The target is 2-amino-4-hydroxy-6-hydroxymethyldihydropteridine diphosphokinase, a folate biosynthesis enzyme, from Propionibacteriaceae. Its site is a patch of strands framed by arginine-rich loops, and the binder is a helical minibinder of 89 residues.

Target sequence: MNGAARPGAGANGASDDPGAGRHVVLSMGSNLGDRRAALRAGVDDLAATPGIAHVRVSSVYLTEPVGVVGQDDFLNIVVTADTVLEPLALLERANAVEAAHGRRRDPRVPHGPRTLDIDLVVVEGLTSATRRLRLPHPRAHERAFVLVPWAELEPRAVLPQGRILDLLDGMDASGVVRTDPPIHPRRGE

Starting binder: MEELRELVRELYAANPELFDGVTSEQEFLLFLNELLRKPERATKYAPGITAEEVREAAARIRRQIAREGDLEGYYQVFEEAADEAEAAQ

Here is the predicted structure of the unmutated complex.
């Protein structure tokens, strides 16, 4: 504290939180084009974001889209991190990452590379009730494609509805299959 | 896609909670699937649309998505319509 009393001295504590840094859990999905490349880009962009630190990434899981014939399966991962960003700023950053890596639609190729979905699942110590920023995510407790990769990283995590391992025990997760090892962030490569 | 806008408009006014957490394409597909499976939950407080109408609309929208292969386009329309409905409250 004393050596960090001046504002600039906190550079070595910029990711350390005297009340500002929060653990976050995000879910990412991609279902079109080069899906792994989309997930790679999302992971790298989030990890490069000022104010986001200690990024950990689950294995890649293949998940069938329920009941929609003719759509490709999703690849899903969970990313955990610590952040000093306010929840709305984190949401805006996630939206920007989505837009950068999945928003473009080529009218000549209607099914070309398109989508990267990022959902905020949990921000430590926070609840929020708005439609776009409901925290904890109101449906995560029902989503094997969230719970399976999350349990890989944090098997003791909890939601208001229960421990995530207990939730998994009560559901059919057979449609979520591990297919690849974690996509680790690549910074400055 | 106009049918999706109208469906969102009718359901949001009575059941804004139905839309909570529908913030990705994956969740949007699951939203449509819930309307097919349990349309009565979507219309519980929505006197202007019947469960049968909700189920039929969701079925048509899902078939269009599958035929066109344009999940992203339909999801963008869903987001826009939900934003408009939220702003109109």
């Amino acid at each position: 504290m004393n050596g960090a009393a001046r504002p600039g001295a906190g550079a070595n504590g910029a990711s350390d939180d005297p009340g500002a840094g929060r653990h976050v859990v995000l879910s990412m999905g991609s279902n079109l084009g080069d899906r792994r490349a989309a997930l790679r880009a999302g992971v790298d962009d989030l990890a490069a974001t000022p104010g986001i630190a200690h990024v950990r990434v689950s294995s890649v899981y293949l998940t069938e889209p329920v009941g929609v014939v003719g759509q490709d399966d999703f690849l899903n991962i969970v990313v955990t991190a610590d952040t000093v960003l306010e929840p709305l700023a984190l949401l805006e950053r996630a939206n920007a990452v989505e837009a950068a890596h999945g928003r473009r639609r080529d009218p000549r190729v209607p099914h070309g590379p398109r989508t990267l979905d990022i959902d905020l699942v949990v921000v430590e110590g926070l609840t929020s009730a708005t439609r776009r920023l409901r925290l904890p995510h109101p449906r995560a407790h029902e989503r094997a494609f969230v719970l399976v990769p999350w349990a890989e990283l944090e098997p003791r995590a909890v939601l208001p509805q229960g421990r995530i391992l207990d939730l998994l025990d009560g559901m059919d997760a057979s449609g979520v299959v591990r297919t690849d090892p974690p996509i680790h962030p690549r910074r400055g490569e | 896609m106009e049918e999706l806008r109208e469906l969102v408009r009718e359901l949001y006014a009575a059941n804004p909670e139905l839309f909570d957490g529908v913030t990705s394409e994956q969740e949007f597909l699951l939203f449509l699937n819930e309307l097919l499976r349990k349309p009565e939950r979507a219309t519980k407080y929505a006197p202007g649309i019947t469960a049968e109408e909700v189920r039929e609309a969701a079925a048509r929208i899902r078939r269009q998505i599958a035929r066109e292969g344009d999940l992203e386009g339909y999801y963008q329309v869903f987001e826009e319509a939900a934003d408009e409905a939220e702003a109109a409250q």

Every structure and outcome here is a prediction, with no measured affinity behind it. Each variant is built on, and compared with, the best design so far, called the incumbent. Substitutions always belong to the binder.

## Variant 1

Q: Binder Q26 rests against target F74 and F145 and hydrogen-bonds to N76, while binder E27 and E79 form salt bridges with target R143 and R132. What do Q26K, E27D and E79L do to predicted affinity?

A: They reduce it sharply, and the starting design stays. No reliable pose emerges. A charge in the aromatic pocket, a shortened acid and a deleted acid could each be responsible.

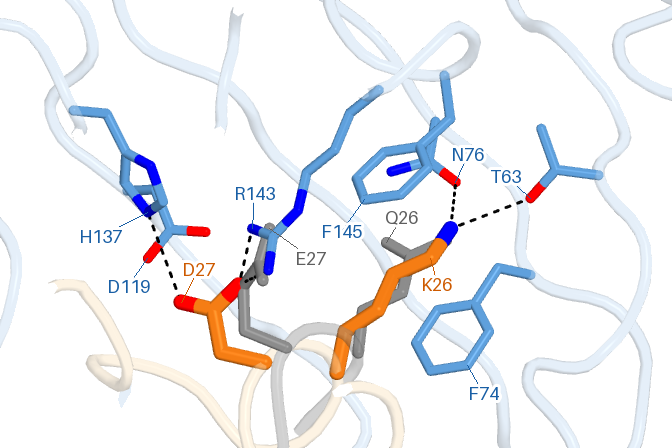
Q26K and E27D near target F74, N76, R143 and F145, with old side chains gray, new ones orange and target residues blue. Throughout, dashed lines are the polar contacts of just the one model drawn; the discussion ignores those that don't recur across predictions.

## Variant 2

Q: Binder E27 and E79 pair with target arginines, L29 lies against target V68 and F74, and L71 grazes target N31, Q71 and F74. Are E27R, L29F, L71I and E79I bad news for binding?

A: Yes, predicted binding suffers, and the variant is dropped. Its placement is uncertain. Facing target R143 with another positive charge is a plausible cause, but it is not tested alone.

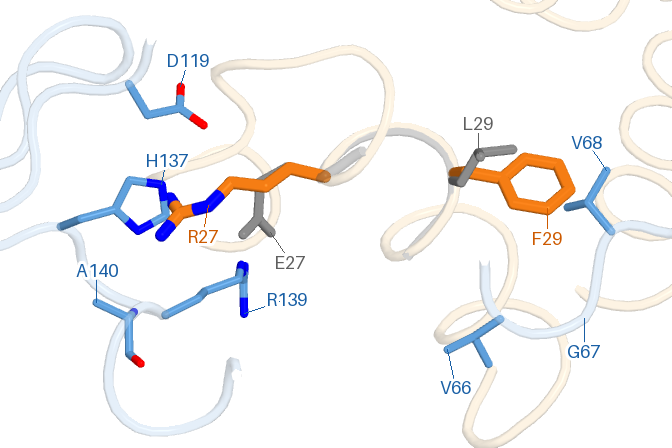
E27R and L29F, laid onto the earlier pose, near target V68, H137 and R139.

## Variant 3

Q: Binder L29 meets target V68 and F74, E79 pairs with target R132, and D83 with both R131 and R132. Do L29W, E79D and D83N undermine what the incumbent does well?

A: No, the variant keeps pace in the prediction, though it is not adopted. W29 leans on target Q71, while D79 forms a salt bridge and N83 a hydrogen bond with target R131. These flexible target side chains seem able to accept different partners.

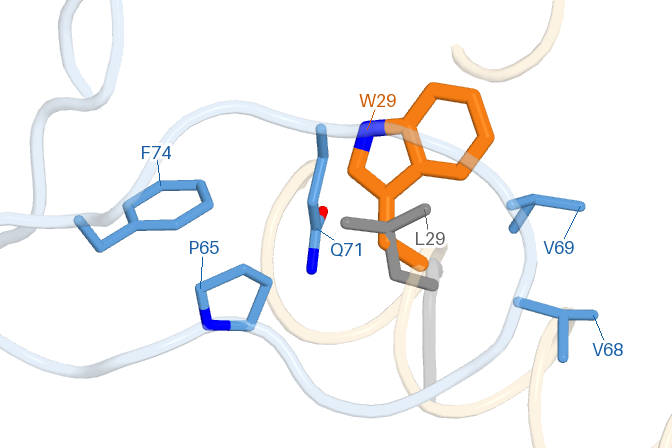
L29W among target P65, V68, Q71 and F74.

## Variant 4

Q: Binder R62 hydrogen-bonds to the backbone of target G67. How does R62Q affect computed affinity?

A: It leaves it about the same, so the incumbent stays. Q62 keeps the bond and adds contact with target V68, while binder N33 loses its bond to target V66. A neutral hydrogen-bond donor apparently serves as well as a charged one.

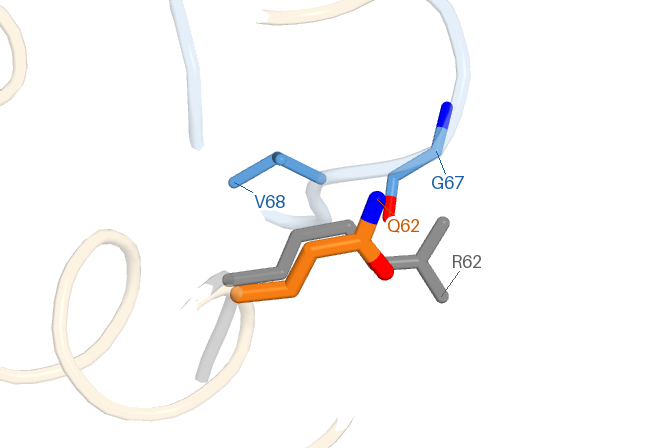
R62Q beside target G67 and V68.

## Variant 5

Q: Binder L18 bonds through its backbone to target R139, L29 meets target V68 and F74, L71 skims the surface, and G73 has no lasting contact. Do L18H, L29S, L71F and G73E spell trouble?

A: No, predicted binding is about level, and nothing is kept. H18 retains the backbone bond and E73 finds no steady partner. S29 only brushes the target, but F71 settles against target V68 and Q71, perhaps making up for the smaller side chain.

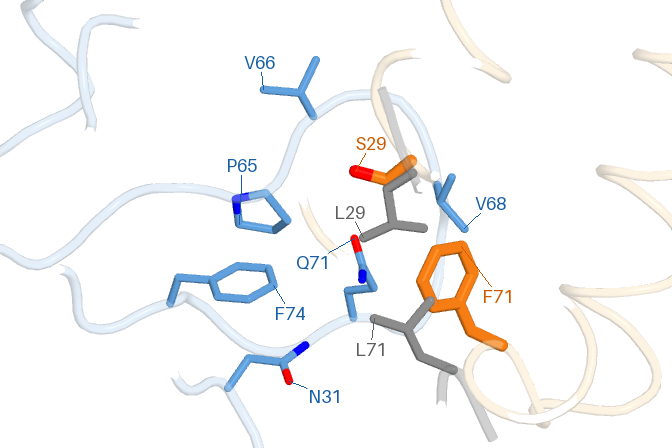
L29S and L71F near target V66, V68, Q71 and F74.

## Variant 6

Q: Binder A82 only grazes target R131. Does A82L weaken the incumbent's hold?

A: No, the modelled hold is similar, and the incumbent stays. L82 lies against target R131 and binder E34 gains a salt bridge with target R143, but binder N33 loses its bond to target V66. The gains and loss may cancel.

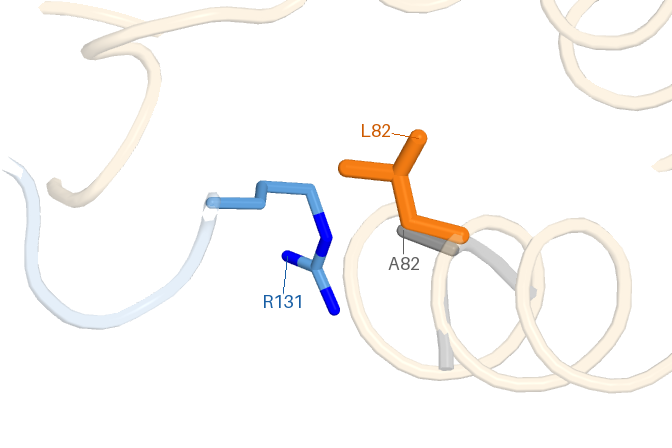
A82L beside target R131.

## Variant 7

Q: Binder T23 hydrogen-bonds to target D119 and touches R132. What does T23D do to expected affinity?

A: It reduces it, and the substitution is discarded. The pose is too uncertain to read. Threonine can donate a hydrogen bond to target D119, whereas aspartate normally cannot and probably repels it.

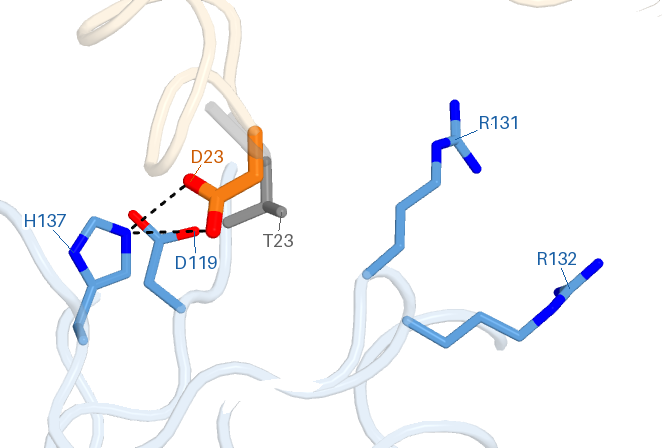
T23D near target D119, R131, R132 and H137.

## Variant 8

Q: Binder L30 sits against target V66, R143 and F145, E79 pairs with target R132, and A82 brushes R131. Are L30D, E79K and A82Y a problem for binding?

A: Yes, predicted binding suffers badly, and none is kept. There is no dependable pose. An acid in a largely nonpolar pocket and a lysine facing arginine are both reasonable suspects.

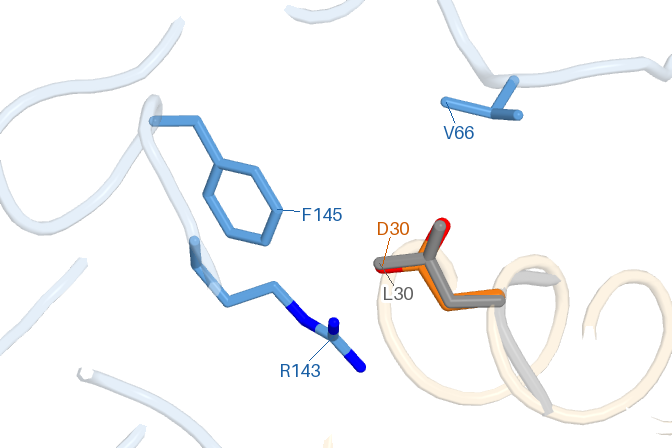
L30D, laid onto the earlier pose, near target V66, R143 and F145.

## Variant 9

Q: Binder Y12 grazes target R131, D20 pairs with target R134 and bonds through its backbone to R139, and Q26 sits by target F74, N76 and F145. Do Y12R, D20Q and Q26Y undercut the incumbent?

A: Yes, severely in the prediction, so the incumbent stays. The complex cannot be placed with confidence. Q20 gives up a charge pairing, Y26 may crowd its pocket and R12 may repel target R131, but their effects cannot be separated.

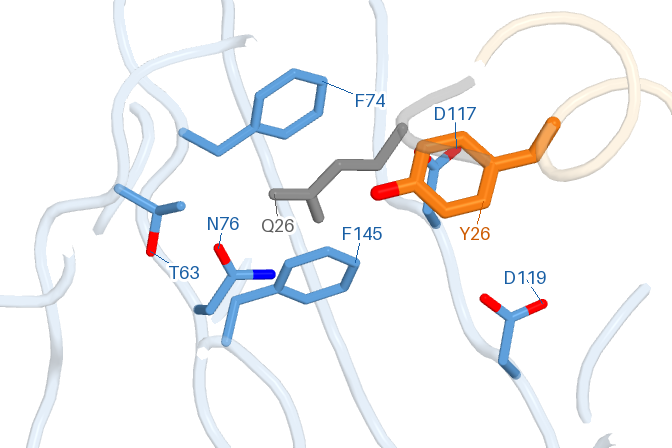
Q26Y, laid onto the earlier pose, near target T63, F74, N76 and F145.

## Variant 10

Q: Binder L29 meets target V68 and F74, while Y12, I65 and A66 lightly touch target R131, Q71 and the V68–V69 loop, respectively. Where do Y12L, L29Y, I65E and A66E take predicted affinity?

A: Downward, and the variant is set aside without a trustworthy pose. Acids beside a valine-rich loop may be unwelcome. Bulk at position 29 is a weaker explanation, since tryptophan was tolerated in variant 3.

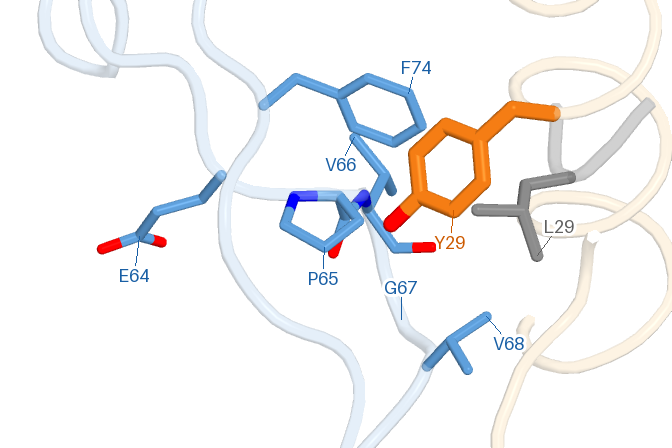
L29Y, laid onto the earlier pose, near target P65, V66, V68 and F74.

## Variant 11

Q: Binder E25 touches target T115 and bonds through its backbone to target D117, with the two acids close together. Is E25N bad news for binding?

A: No, very good news: predicted binding rises greatly, and this becomes the incumbent. N25 keeps the backbone bond and adds a side-chain hydrogen bond to target D117, while binder Y12 settles against target R131. The likely reason is that a repelling acid has become a hydrogen-bond donor.

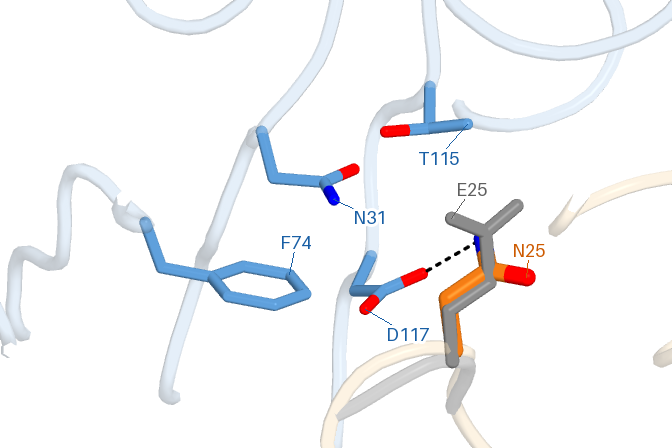
E25N near target N31, F74, T115 and D117.

## Variant 12

Q: Binder E27 now lies along target H137 and R139 and still pairs with R143, while I65 and A66 skim the target's V68–Q71 loop. Do E27L, I65L and A66S undermine the new incumbent?

A: Yes, heavily by computation, and they are dropped. No convincing pose remains. The lost salt bridge is the leading suspect, since every variant replacing E27 has fared worse, though always with other substitutions present.

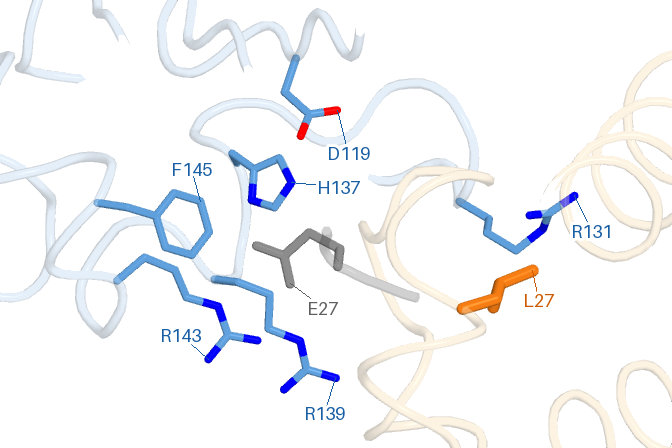
E27L, laid onto the earlier pose, near target H137, R139 and R143.

## Variant 13

Q: Binder R67 has no lasting contact, E72 pairs with target R103, and Q76 grazes the same arginine. What do R67E, E72Q and Q76M do to modelled affinity?

A: They raise it, and all three carry forward alongside N25. Q72 hydrogen-bonds to target N31 and touches L32 and P113, M76 covers target G112 and P113, and E67 stays free. Binder L29 trades target F74 for P65, and binder L30 slips off target V66. A closer fit to the P113 loop may outweigh the lost salt bridge, though no substitution earns the credit alone.

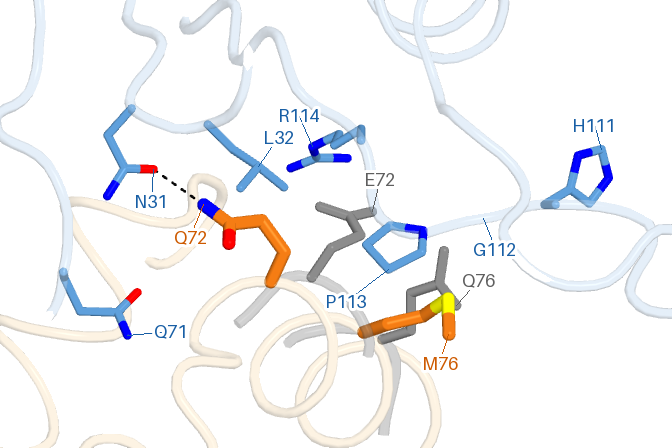
E72Q and Q76M near target N31, L32, G112 and P113.

## Variant 14

Q: Binder L30 touches target R143 and F145, N33 bonds to the backbone of target V66, L36 has no steady partner, and E86 pairs with target R131. Do L30F, N33Q, L36A and E86A hurt binding?

A: No, predicted binding rises, and all four join the incumbent. F30 reaches target V66 as well as R143 and F145, and Q33 also rests against V66. A36 stays free and A86 merely brushes target R131. Elsewhere, binder E17 and Q26 gain hydrogen bonds to target R139 and T63. A better-filled pocket is a plausible reason, but it is not isolated.

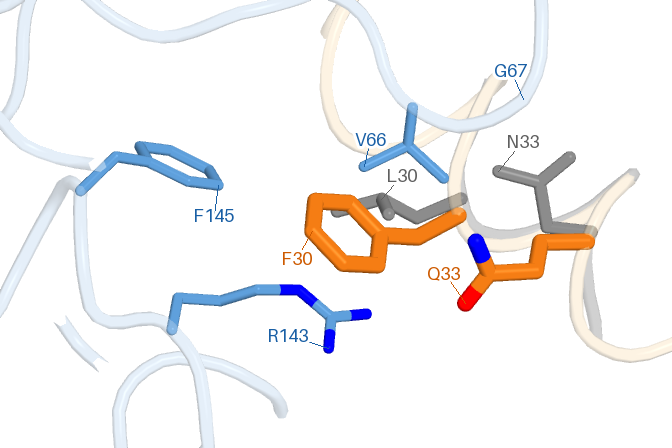
L30F and N33Q near target V66, G67, R143 and F145.

## Variant 15

Q: Binder L18 holds target R139 through a backbone hydrogen bond. Does L18V erode what the incumbent has?

A: Yes, predicted binding falls, and leucine stays. V18 keeps the bond, so its own contacts do not explain the result. Binder E17 and Q26 lose their bonds to target R139 and T63. Valine branches close to the backbone and may reshape the loop in a way that histidine, in variant 5, did not.

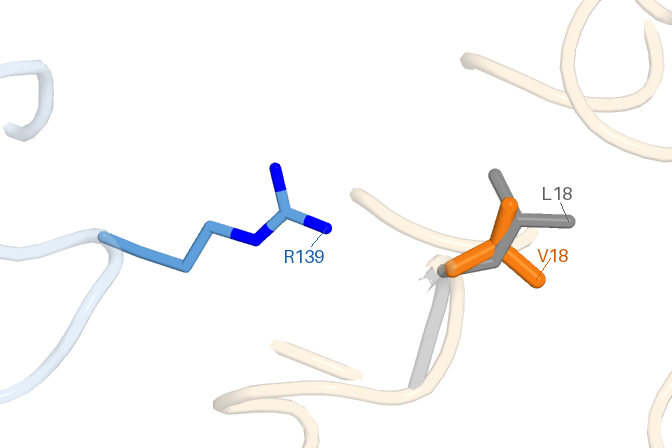
L18V beside target R139.

## Variant 16

Q: Binder L29 meets target P65, V68 and F74, and F30 meets V66, R143 and F145. Binder D70 pairs with target R103, and Y75 hydrogen-bonds to target R114. How do L29A, F30I, D70E and Y75K change expected affinity?

A: They reduce it sharply, and the incumbent stays. The pose shifts: A29 loses steady contact, I30 no longer reaches target V66, E70 only grazes target R104, and K75 pairs with target E98. Thinner packing and the lost arginine partners may both contribute.

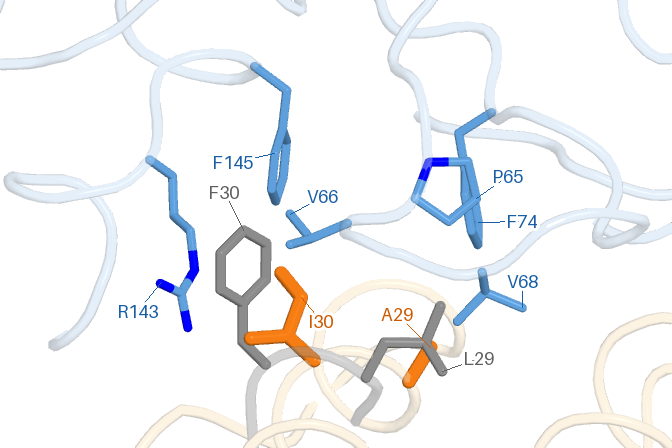
F30I and L29A near target P65, V66, V68, F74 and F145.

## What the target wants

The best design is variant 14, predicted to bind far better than the start, with a confidently modelled interface. It carries E25N, L30F, N33Q, L36A, R67E, E72Q, Q76M and E86A.

Final binder: MEELRELVRELYAANPELFDGVTSNQEFLFFLQELARKPERATKYAPGITAEEVREAAARIRRQIAEEGDLQGYYMVFEEAADEAAAAQ

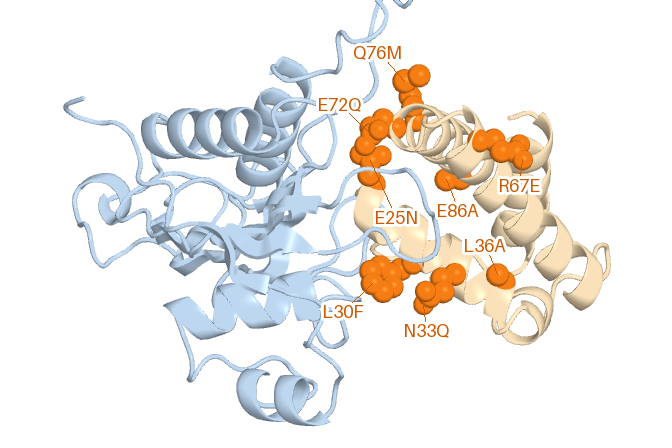
The final complex, with the target pale blue, the binder pale orange and side chains that differ from the start as orange spheres.

The binder's second helix and the loop before it form the core of the interface. The predictions favor neutral hydrogen-bond donors opposite the target's acids: N25 against D117 and T23 against D119. Avoiding acids at these two binder positions is the clearest lesson, because each is tested alone. The loop also bonds to the target through its backbone, and position 18 does better with leucine than valine.

The remaining preferences rest mostly on combined substitutions. The predictions favor acids facing target arginines, with binder D20 at R134 and binder E27 at R143, although the outlying salt bridges from positions 72, 83 and 86 appear expendable. They favor binder Q26 between target F74 and F145, bonded to T63 and N76, and a large nonpolar residue such as F30 across target V66 and F145. Binder L29 suits the surface around target V68, though other sizes are sometimes tolerated, and binder Q72 and M76 suit the target's P113 loop.

The predictions argue against a charge at binder position 26 or 30, against replacing E27, and against setting positive side chains opposite the target's arginines.